Engineer: The target is a type II toxin-antitoxin system HicA family toxin from Marinobacteraceae.

Target sequence: MKRISSNKDVNKLVHRLRREGWVYQSGKKHGKAELPGIGKVIIPKSPSDRKALLNLTRDIRHLEQQRCWNNA

Starting antibody Fv, numbered sequentially along each chain: VH: EVQLVQSGAEVKKPGSSVKVSCKASGGFSSRYDISWVRQAPGQGLEWMGGIILLLDIANYAQKFQGRVTITADESTSTAYMELSSLRSEDTAVYYCARTYLDRYGLMIESWGQGTLVTVSS VL: NFMLTQPHSVSESPGKTVTISCTRSSGSIGSLGVYWYQQRPGSAPTTVIYRNDQRPSGVPDRFSGSIDSSSNSASLTISGLKTEDEADYYCQSFDDDYYSIVFGGGTKLTVL

A model of the two together, with the target as the first chain:
Amino acid sequence: MKRISSNKDVNKLVHRLRREGWVYQSGKKHGKAELPGIGKVIIPKSPSDRKALLNLTRDIRHLEQQRCWNNA
Amino acid sequence: EVQLVQSGAEVKKPGSSVKVSCKASGGFSSRYDISWVRQAPGQGLEWMGGIILLLDIANYAQKFQGRVTITADESTSTAYMELSSLRSEDTAVYYCARTYLDRYGLMIESWGQGTLVTVSS
Amino acid sequence: NFMLTQPHSVSESPGKTVTISCTRSSGSIGSLGVYWYQQRPGSAPTTVIYRNDQRPSGVPDRFSGSIDSSSNSASLTISGLKTEDEADYYCQSFDDDYYSIVFGGGTKLTVL
Repeated sequence: MKRISSNKDVNKLVHRLRREGWVYQSGKKHGKAELPGIGKVIIPKSPSDRKALLNLTRDIRHLEQQRCWNNA
Repeated sequence: EVQLVQSGAEVKKPGSSVKVSCKASGGFSSRYDISWVRQAPGQGLEWMGGIILLLDIANYAQKFQGRVTITADESTSTAYMELSSLRSEDTAVYYCARTYLDRYGLMIESWGQGTLVTVSS
Repeated sequence: NFMLTQPHSVSESPGKTVTISCTRSSGSIGSLGVYWYQQRPGSAPTTVIYRNDQRPSGVPDRFSGSIDSSSNSASLTISGLKTEDEADYYCQSFDDDYYSIVFGGGTKLTVL
């Protein structure tokens, strides 16, 4: 089972989120990604386990589904 | 209406490797994932693994851990599955599938056409 | 991983109703979605039910899905059975602990 590399994988994730309209604010151990008017997720800089990655993916996609509803 | 188009059928010797490609005609999106599922002749569907495109990480079924590698190339919108140390029981149709991980789990939205891989001496 | 158990085969006459069961070995059925696929010979599977009981566009309303918590099972029900419904049917769910798609063993539906 493959774990995320810390900084390169986080950078790739943040670049993809920015392309989709998210706003990212870096912190020391965590960053915040906000989908304006919808919600926020916390992005760890060194994800600790696979379940955290799954939950992060679910949270991101949950908020993106809410954007689709609001824009419709 | 994203269609998944897979590479053609292959005949392989035991002990070799196979790499099957899966191109998304409408392009990749960080909003879905790619899984690989195989089906031996007369048998059921068997999940091999997948790649979460948003995070660019792959996960593998325990049975295939160490023999399978799943990758994606965003510039060509193509996913790959490579299976090594082939045996005759690896003869199967290999499908790629567009999947989506959300709070309900990982659902399969659409399937490629399948790639027959035959492993024989 | 948990297992999903389906009957190996079922058969029924045209116009009748058939139910295909899918029993989960551990953990609660339907806590994450249960999905159903139809596969005709020589073809890739297609979705007939998603998220327990939802039909994709184009799937006839004679296909329905349900969950039974007391037996820890899901069911695919096909009413008004037609000869073109003859196919293999697979249930599927997700194992959150192993990040794994789990398929049932498949059920061959014969329409006599």

Analyst: The structures and outcomes discussed here are computed predictions, plausible but untested by experiment.

Engineer: With H: and L: marking the binder's heavy and light chains, and target residues unprefixed, what do H:Asp102Trp and H:Arg103Thr do in CDR-H3?

Analyst: Together they are predicted to destabilize the complex. Tryptophan lies against Glu64 and Gln65, but the aspartate's backbone hydrogen bond to Arg58 is gone. Threonine finds no steady partner to replace the arginine's hydrogen bond to His62, and H:Leu101 leaves Leu54. The starting design remains the incumbent.

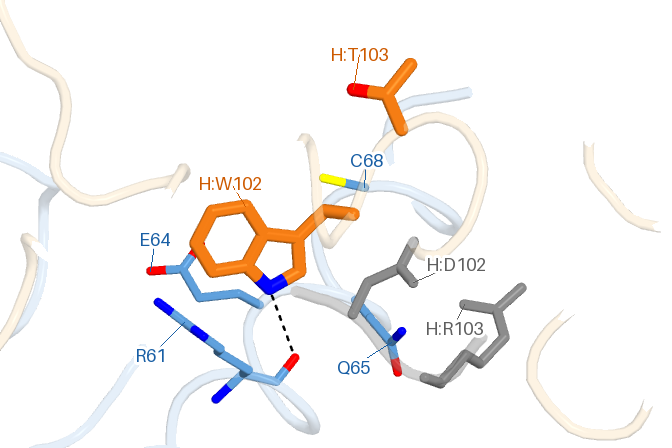
H:Asp102Trp and H:Arg103Thr near Arg61, Glu64 and Gln65, with the old binder overlaid on the new pose, old side chains gray, new ones orange and target residues blue. Only one of the repeated predictions is pictured each time, with dashes for its possible hydrogen bonds; the description keeps to bonds found in a majority of the models.

Engineer: What about L:Tyr99Gly in CDR-L3?

Analyst: This substitution is predicted to stabilize the complex, and it is carried forward. Tyrosine rests against Leu54, whereas glycine only grazes Arg50 and Leu54. However, L:Phe94 now meets Leu54, so removing one ring may let another cover this hydrophobic spot.

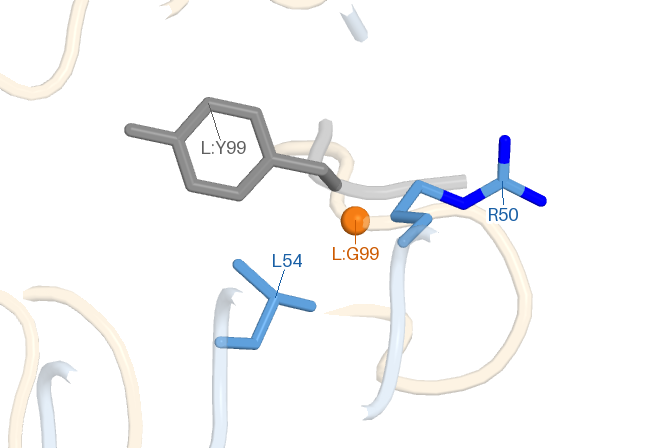
L:Tyr99Gly beside target residues Arg50 and Leu54.

Engineer: How do H:Leu101Thr and H:Arg103Leu fare in CDR-H3?

Analyst: They are predicted to destabilize the complex greatly, so the incumbent stays. H:Leu101 nestles against Leu54, Thr57 and Arg58 and makes a backbone hydrogen bond to Arg61, while the smaller, polar threonine hardly reaches Arg58 and Arg61. The new H:Leu103 leans on His62 and H:Arg31 gains a backbone bond to Arg61, but L:Asp97 loses its bond to Arg50. The lost leucine packing is the likeliest cause, though it is not isolated.

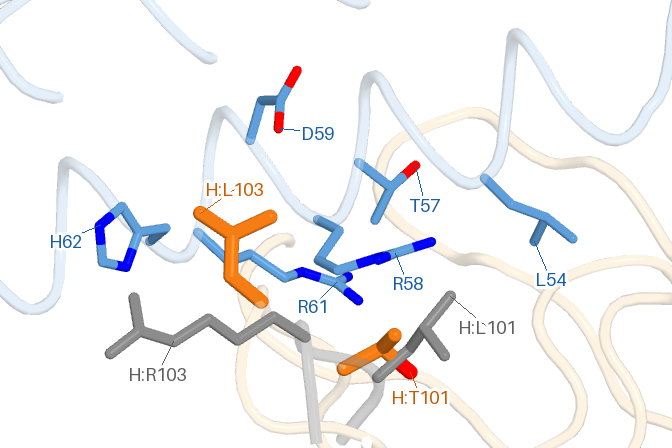
H:Leu101Thr and H:Arg103Leu with Leu54, Thr57, Arg58, Arg61 and His62.

Engineer: And H:Ser30Gly with H:Tyr32Lys in CDR-H1?

Analyst: The pair is predicted to destabilize the complex and is dropped. Glycine loses the serine's backbone hydrogen bond to Arg61, perhaps by loosening the loop. Lysine, like the tyrosine, only brushes Arg61. H:Arg31 gains a salt bridge to Glu64, while L:Tyr98 loses its backbone bond to Arg50.

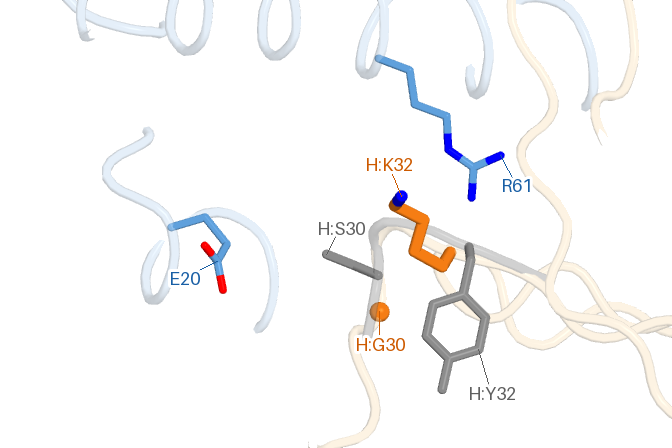
H:Ser30Gly and H:Tyr32Lys near Glu20 and Arg61.

Engineer: The next step combines H:Ala58Val in CDR-H2 with L:Asp96Tyr in CDR-L3. What happens?

Analyst: The incumbent holds, as this step is predicted to destabilize the complex. The aspartate forms salt bridges with Lys51 and Arg58. Tyrosine covers Lys51, Leu54 and Asn55 and hydrogen-bonds to Asn55, but offers no charge, and H:Asp102 loses its backbone bond to Arg58. Those losses may outweigh new links from H:Asp56 to Arg16 and H:Asn59 to Arg50. Valine, like alanine, only skims the target's N-terminus.

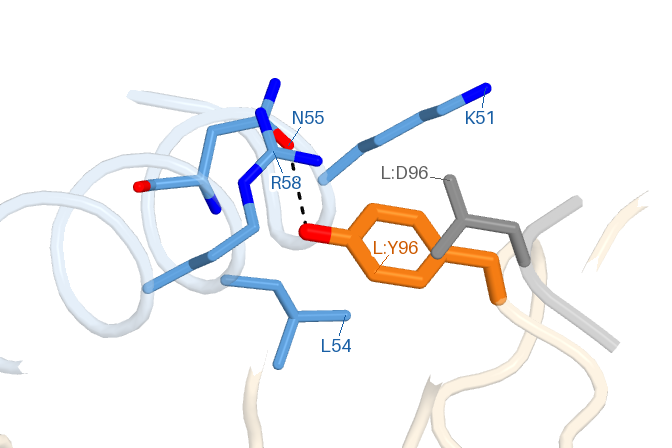
L:Asp96Tyr among Lys51, Leu54, Asn55 and Arg58.

Engineer: What comes of H:Asp56Lys in CDR-H2 and H:Tyr100Trp in CDR-H3?

Analyst: They are predicted to destabilize the complex, and neither is kept. The aspartate sits loosely by Arg16, whereas lysine brings a positive charge close to Lys12. Either aromatic ring lies against Arg61, so repulsion seems the better explanation, despite added contacts from H:Leu54 to Thr57 and H:Asn59 to Arg50.

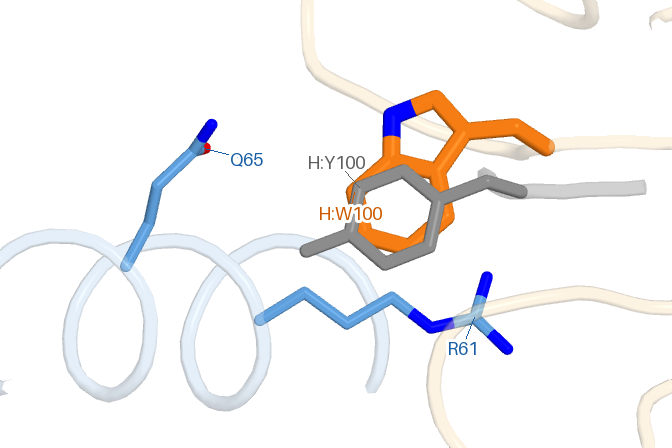
H:Tyr100Trp beside Arg61 and Gln65.

Engineer: How about H:Ile57Arg in CDR-H2 with L:Asp97Gly in CDR-L3?

Analyst: This combination is predicted to destabilize the complex and is set aside. Arginine trades the isoleucine's packing against Met1, Lys2, Arg3 and Leu53 for a salt bridge to Asp9. Glycine keeps the backbone bond to Arg50 but gives up a salt bridge to Lys51. Although CDR-H1 gains hydrogen bonds, H:Leu101 loses its hold on Thr57 and Arg61. Either substitution could be responsible.

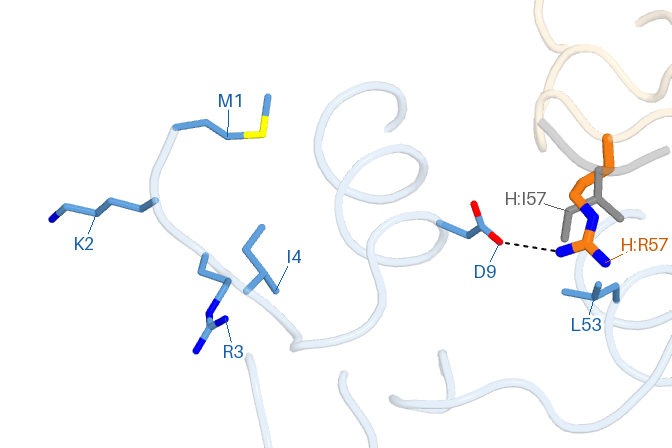
H:Ile57Arg with the target's N-terminal residues, Asp9 and Leu53.

Engineer: What do H:Arg31His in CDR-H1 and L:Asp96Trp do?

Analyst: Predicted stability is about unchanged, so the incumbent stays. Histidine turns the salt bridge to Glu20 into a hydrogen bond and removes a positive charge near Arg67. Tryptophan gives up the aspartate's salt bridges but spreads over Lys51, Leu54 and Arg58 and hydrogen-bonds to Asn55. That broad surface may offset the lost charge pairs and the contacts CDR-H3 loses with Arg58.

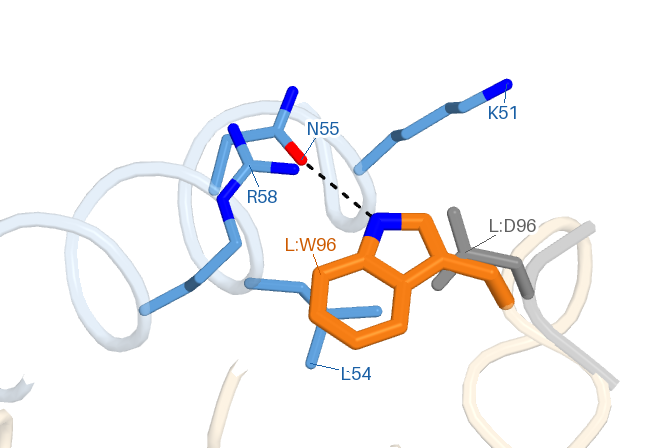
L:Asp96Trp among Lys51, Leu54, Asn55 and Arg58.

Engineer: And H:Arg31Gln with L:Asp96Gly, at the same positions?

Analyst: These are predicted to destabilize the complex severely and are discarded. Glutamine rests on Arg61 instead of pairing with Glu20, and glycine scarcely reaches Leu54. H:Leu101 also leaves Thr57, and L:Asp97 loses its bond to Arg50. Salt bridges vanish at both substituted sites with little in exchange, which may explain the contrast with the previous step.

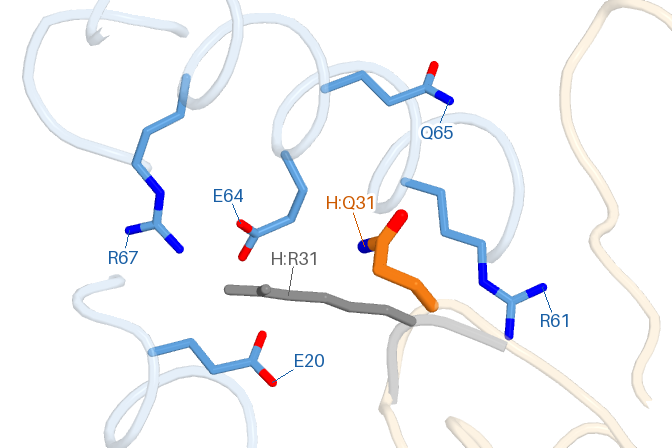
H:Arg31Gln near Glu20, Arg61, Glu64 and Arg67.

Engineer: What is the effect of H:Arg31Lys with H:Ile57Leu?

Analyst: The pair is predicted to stabilize the complex, giving a new incumbent. Lysine keeps the Glu20 salt bridge and adds one to Glu64, though it remains near Arg67. Leucine retains Lys2 and Leu53 while releasing Met1 and Arg3. Nearby, Arg16 gains packing from H:Leu54 and a salt bridge from H:Asp56. Keeping the chemistry while adjusting the shape seems to help, but neither substitution can take the credit alone.

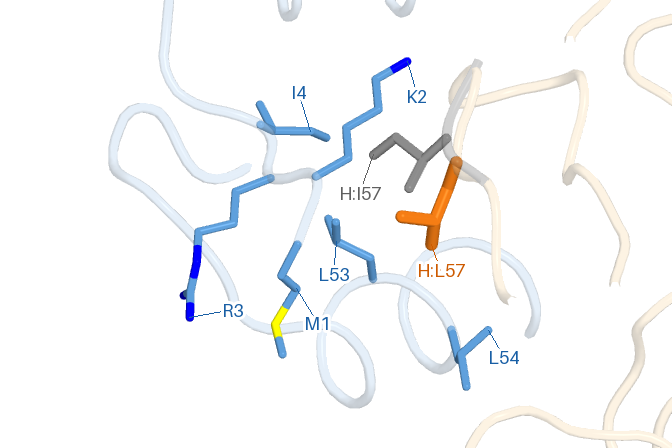
H:Ile57Leu with the target's N-terminal residues, Leu53 and Leu54.

Engineer: What does H:Lys31Tyr do by itself?

Analyst: It is predicted to destabilize the complex, so lysine stays. Tyrosine lies against Glu64 and hydrogen-bonds to it, but the salt bridges to Glu20 and Glu64 disappear, as does the packing of H:Leu54 against Arg16. This acidic patch appears to prefer a positive charge to a neutral phenol, even with Arg67 close by.

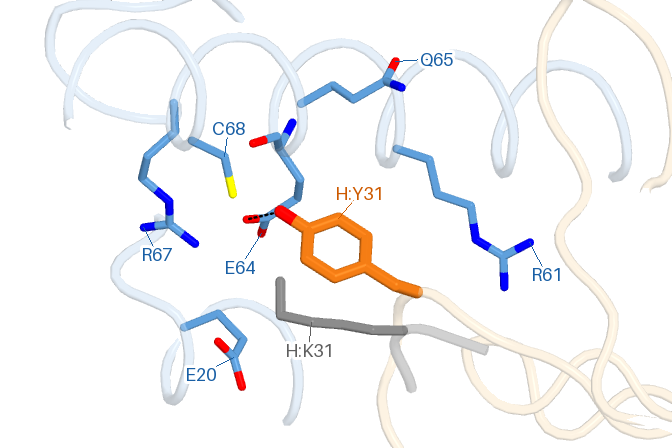
H:Lys31Tyr near Glu20, Arg61, Glu64 and Arg67.

Engineer: How does H:Ser30Met fare alongside L:Asp96Phe?

Analyst: That step is predicted to destabilize the complex and is not retained. Methionine preserves the backbone bond to Arg61 and adds packing against Arg16 and Glu20, but H:Lys31 loses its Glu20 salt bridge. Phenylalanine covers Lys51, Leu54 and Asn55 at the cost of the bridges to Lys51 and Arg58. Here the added nonpolar contact apparently fails to repay the lost charge pairs.

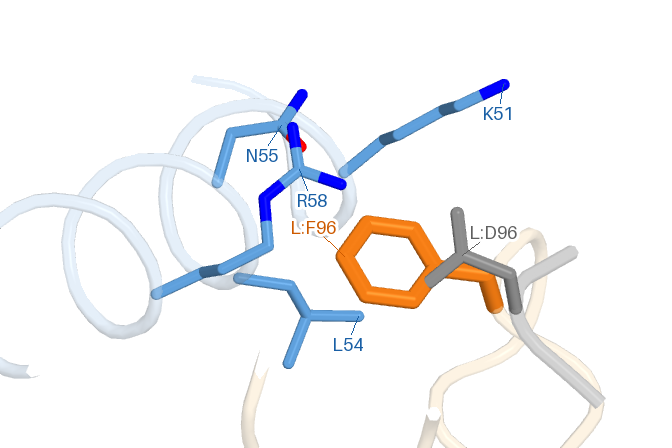
L:Asp96Phe among Lys51, Leu54, Asn55 and Arg58.

Engineer: What about H:Leu55Ile in CDR-H2 and L:Phe94Leu in CDR-L3?

Analyst: Both are left behind, because together they are predicted to destabilize the complex. Isoleucine meets Leu13 and Leu53 just as leucine does, although its neighbors lose packing against Arg16 and Lys2. In the light chain, leucine gives up the ring's contact with Leu54 and only grazes Arg58. Uncovering Leu54 is a plausible cause, though a shift in CDR-H2 may contribute.

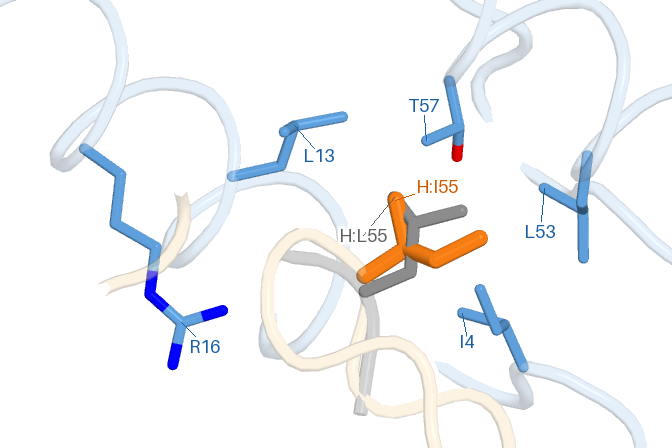
H:Leu55Ile with Ile4, Leu13, Arg16, Leu53 and Thr57.

Engineer: And H:Leu53Arg with H:Leu55Val, both in CDR-H2?

Analyst: They are predicted to stabilize the complex and become part of the incumbent. Arginine keeps the backbone hydrogen bond to Arg16, and valine still sits against Leu13 and Leu53, so their own contacts do not explain the gain. Around them, H:Ile52 and H:Leu54 reach Thr57, H:Leu57 reaches Arg50, and H:Lys31 is no longer close to Arg67. The loop may settle more snugly against the helices.

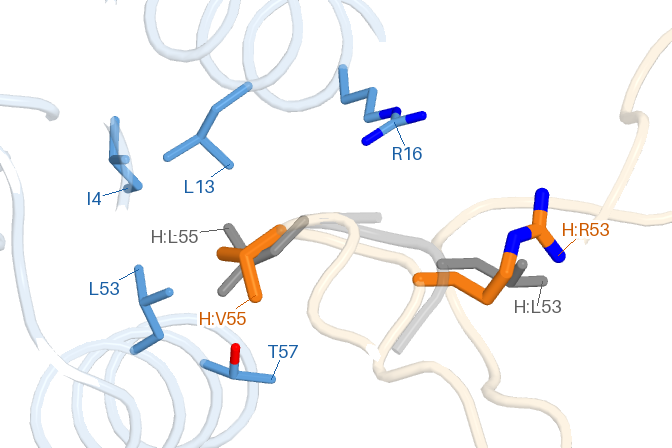
H:Leu53Arg and H:Leu55Val near target residues Leu13, Arg16, Leu53 and Thr57.

Engineer: What does H:Arg103His do in CDR-H3?

Analyst: It is predicted to leave the complex about as stable as before, and the incumbent stands. Arginine only brushes Arg58 and His62, whereas histidine fits against both. That extra contact evidently counts for little.

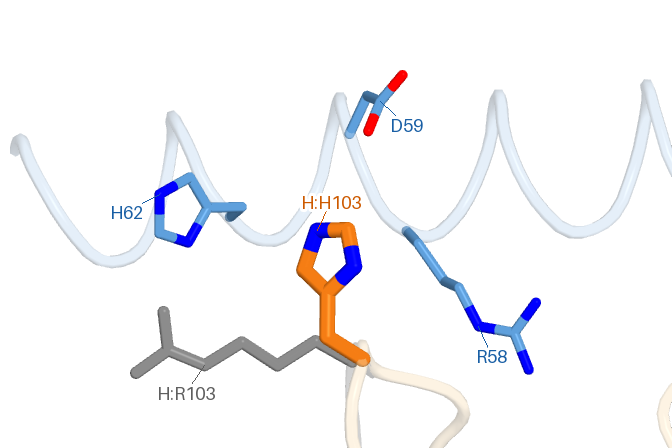
H:Arg103His beside Arg58, Asp59 and His62.

Engineer: Which design comes out best overall?

Analyst: The one carrying L:Tyr99Gly, H:Arg31Lys, H:Ile57Leu, H:Leu53Arg and H:Leu55Val. Together these are predicted to stabilize the complex greatly relative to the start, and the interface is modelled with confidence.

Final sequence: VH: EVQLVQSGAEVKKPGSSVKVSCKASGGFSSKYDISWVRQAPGQGLEWMGGIIRLVDLANYAQKFQGRVTITADESTSTAYMELSSLRSEDTAVYYCARTYLDRYGLMIESWGQGTLVTVSS VL: NFMLTQPHSVSESPGKTVTISCTRSSGSIGSLGVYWYQQRPGSAPTTVIYRNDQRPSGVPDRFSGSIDSSSNSASLTISGLKTEDEADYYCQSFDDDYGSIVFGGGTKLTVL

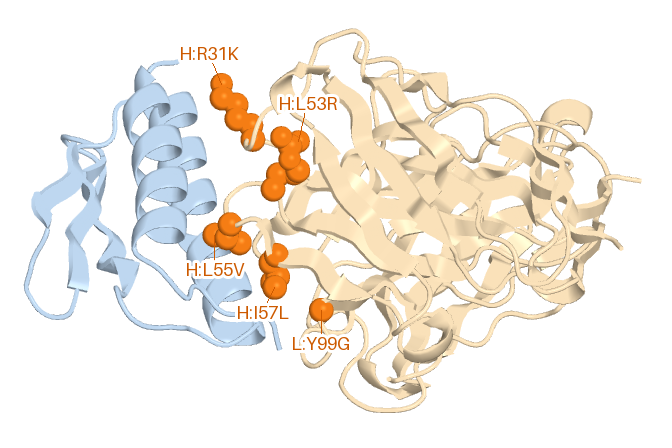
The whole final complex, with the target pale blue, the binder pale orange and side chains that differ from the start as orange spheres.

Engineer: So what does this target want from a binder?

Analyst: The predictions favor hydrophobic cover for its helices, flanked by complementary charges. Aliphatic side chains at H:Ile52, H:Leu54, H:Val55, H:Leu57 and H:Leu101 cover Leu13, Leu53, Leu54, Thr57 and Ile60. Aromatic rings at L:Phe94 and H:Tyr100 meet Leu54 and Arg61 respectively, while glycine is preferred to tyrosine at L:99.

The basic residues are matched by aspartates: H:Asp33 for Arg61, H:Asp56 for Arg16, L:Asp96 for Lys51 and Arg58, and L:Asp97 for Lys51. Glu20 is matched by the positive H:Lys31. Backbone hydrogen bonds to Arg16, Arg50, Arg58 and Arg61 also appear worth preserving.

Most substitutions come in pairs, so the cautions are tentative. The predictions disfavor a small polar residue at H:101, positive charge at H:56 or H:57, and losing the ring at L:94. They also discourage giving up the salt bridges at H:31 and L:96, where only histidine paired with tryptophan breaks even.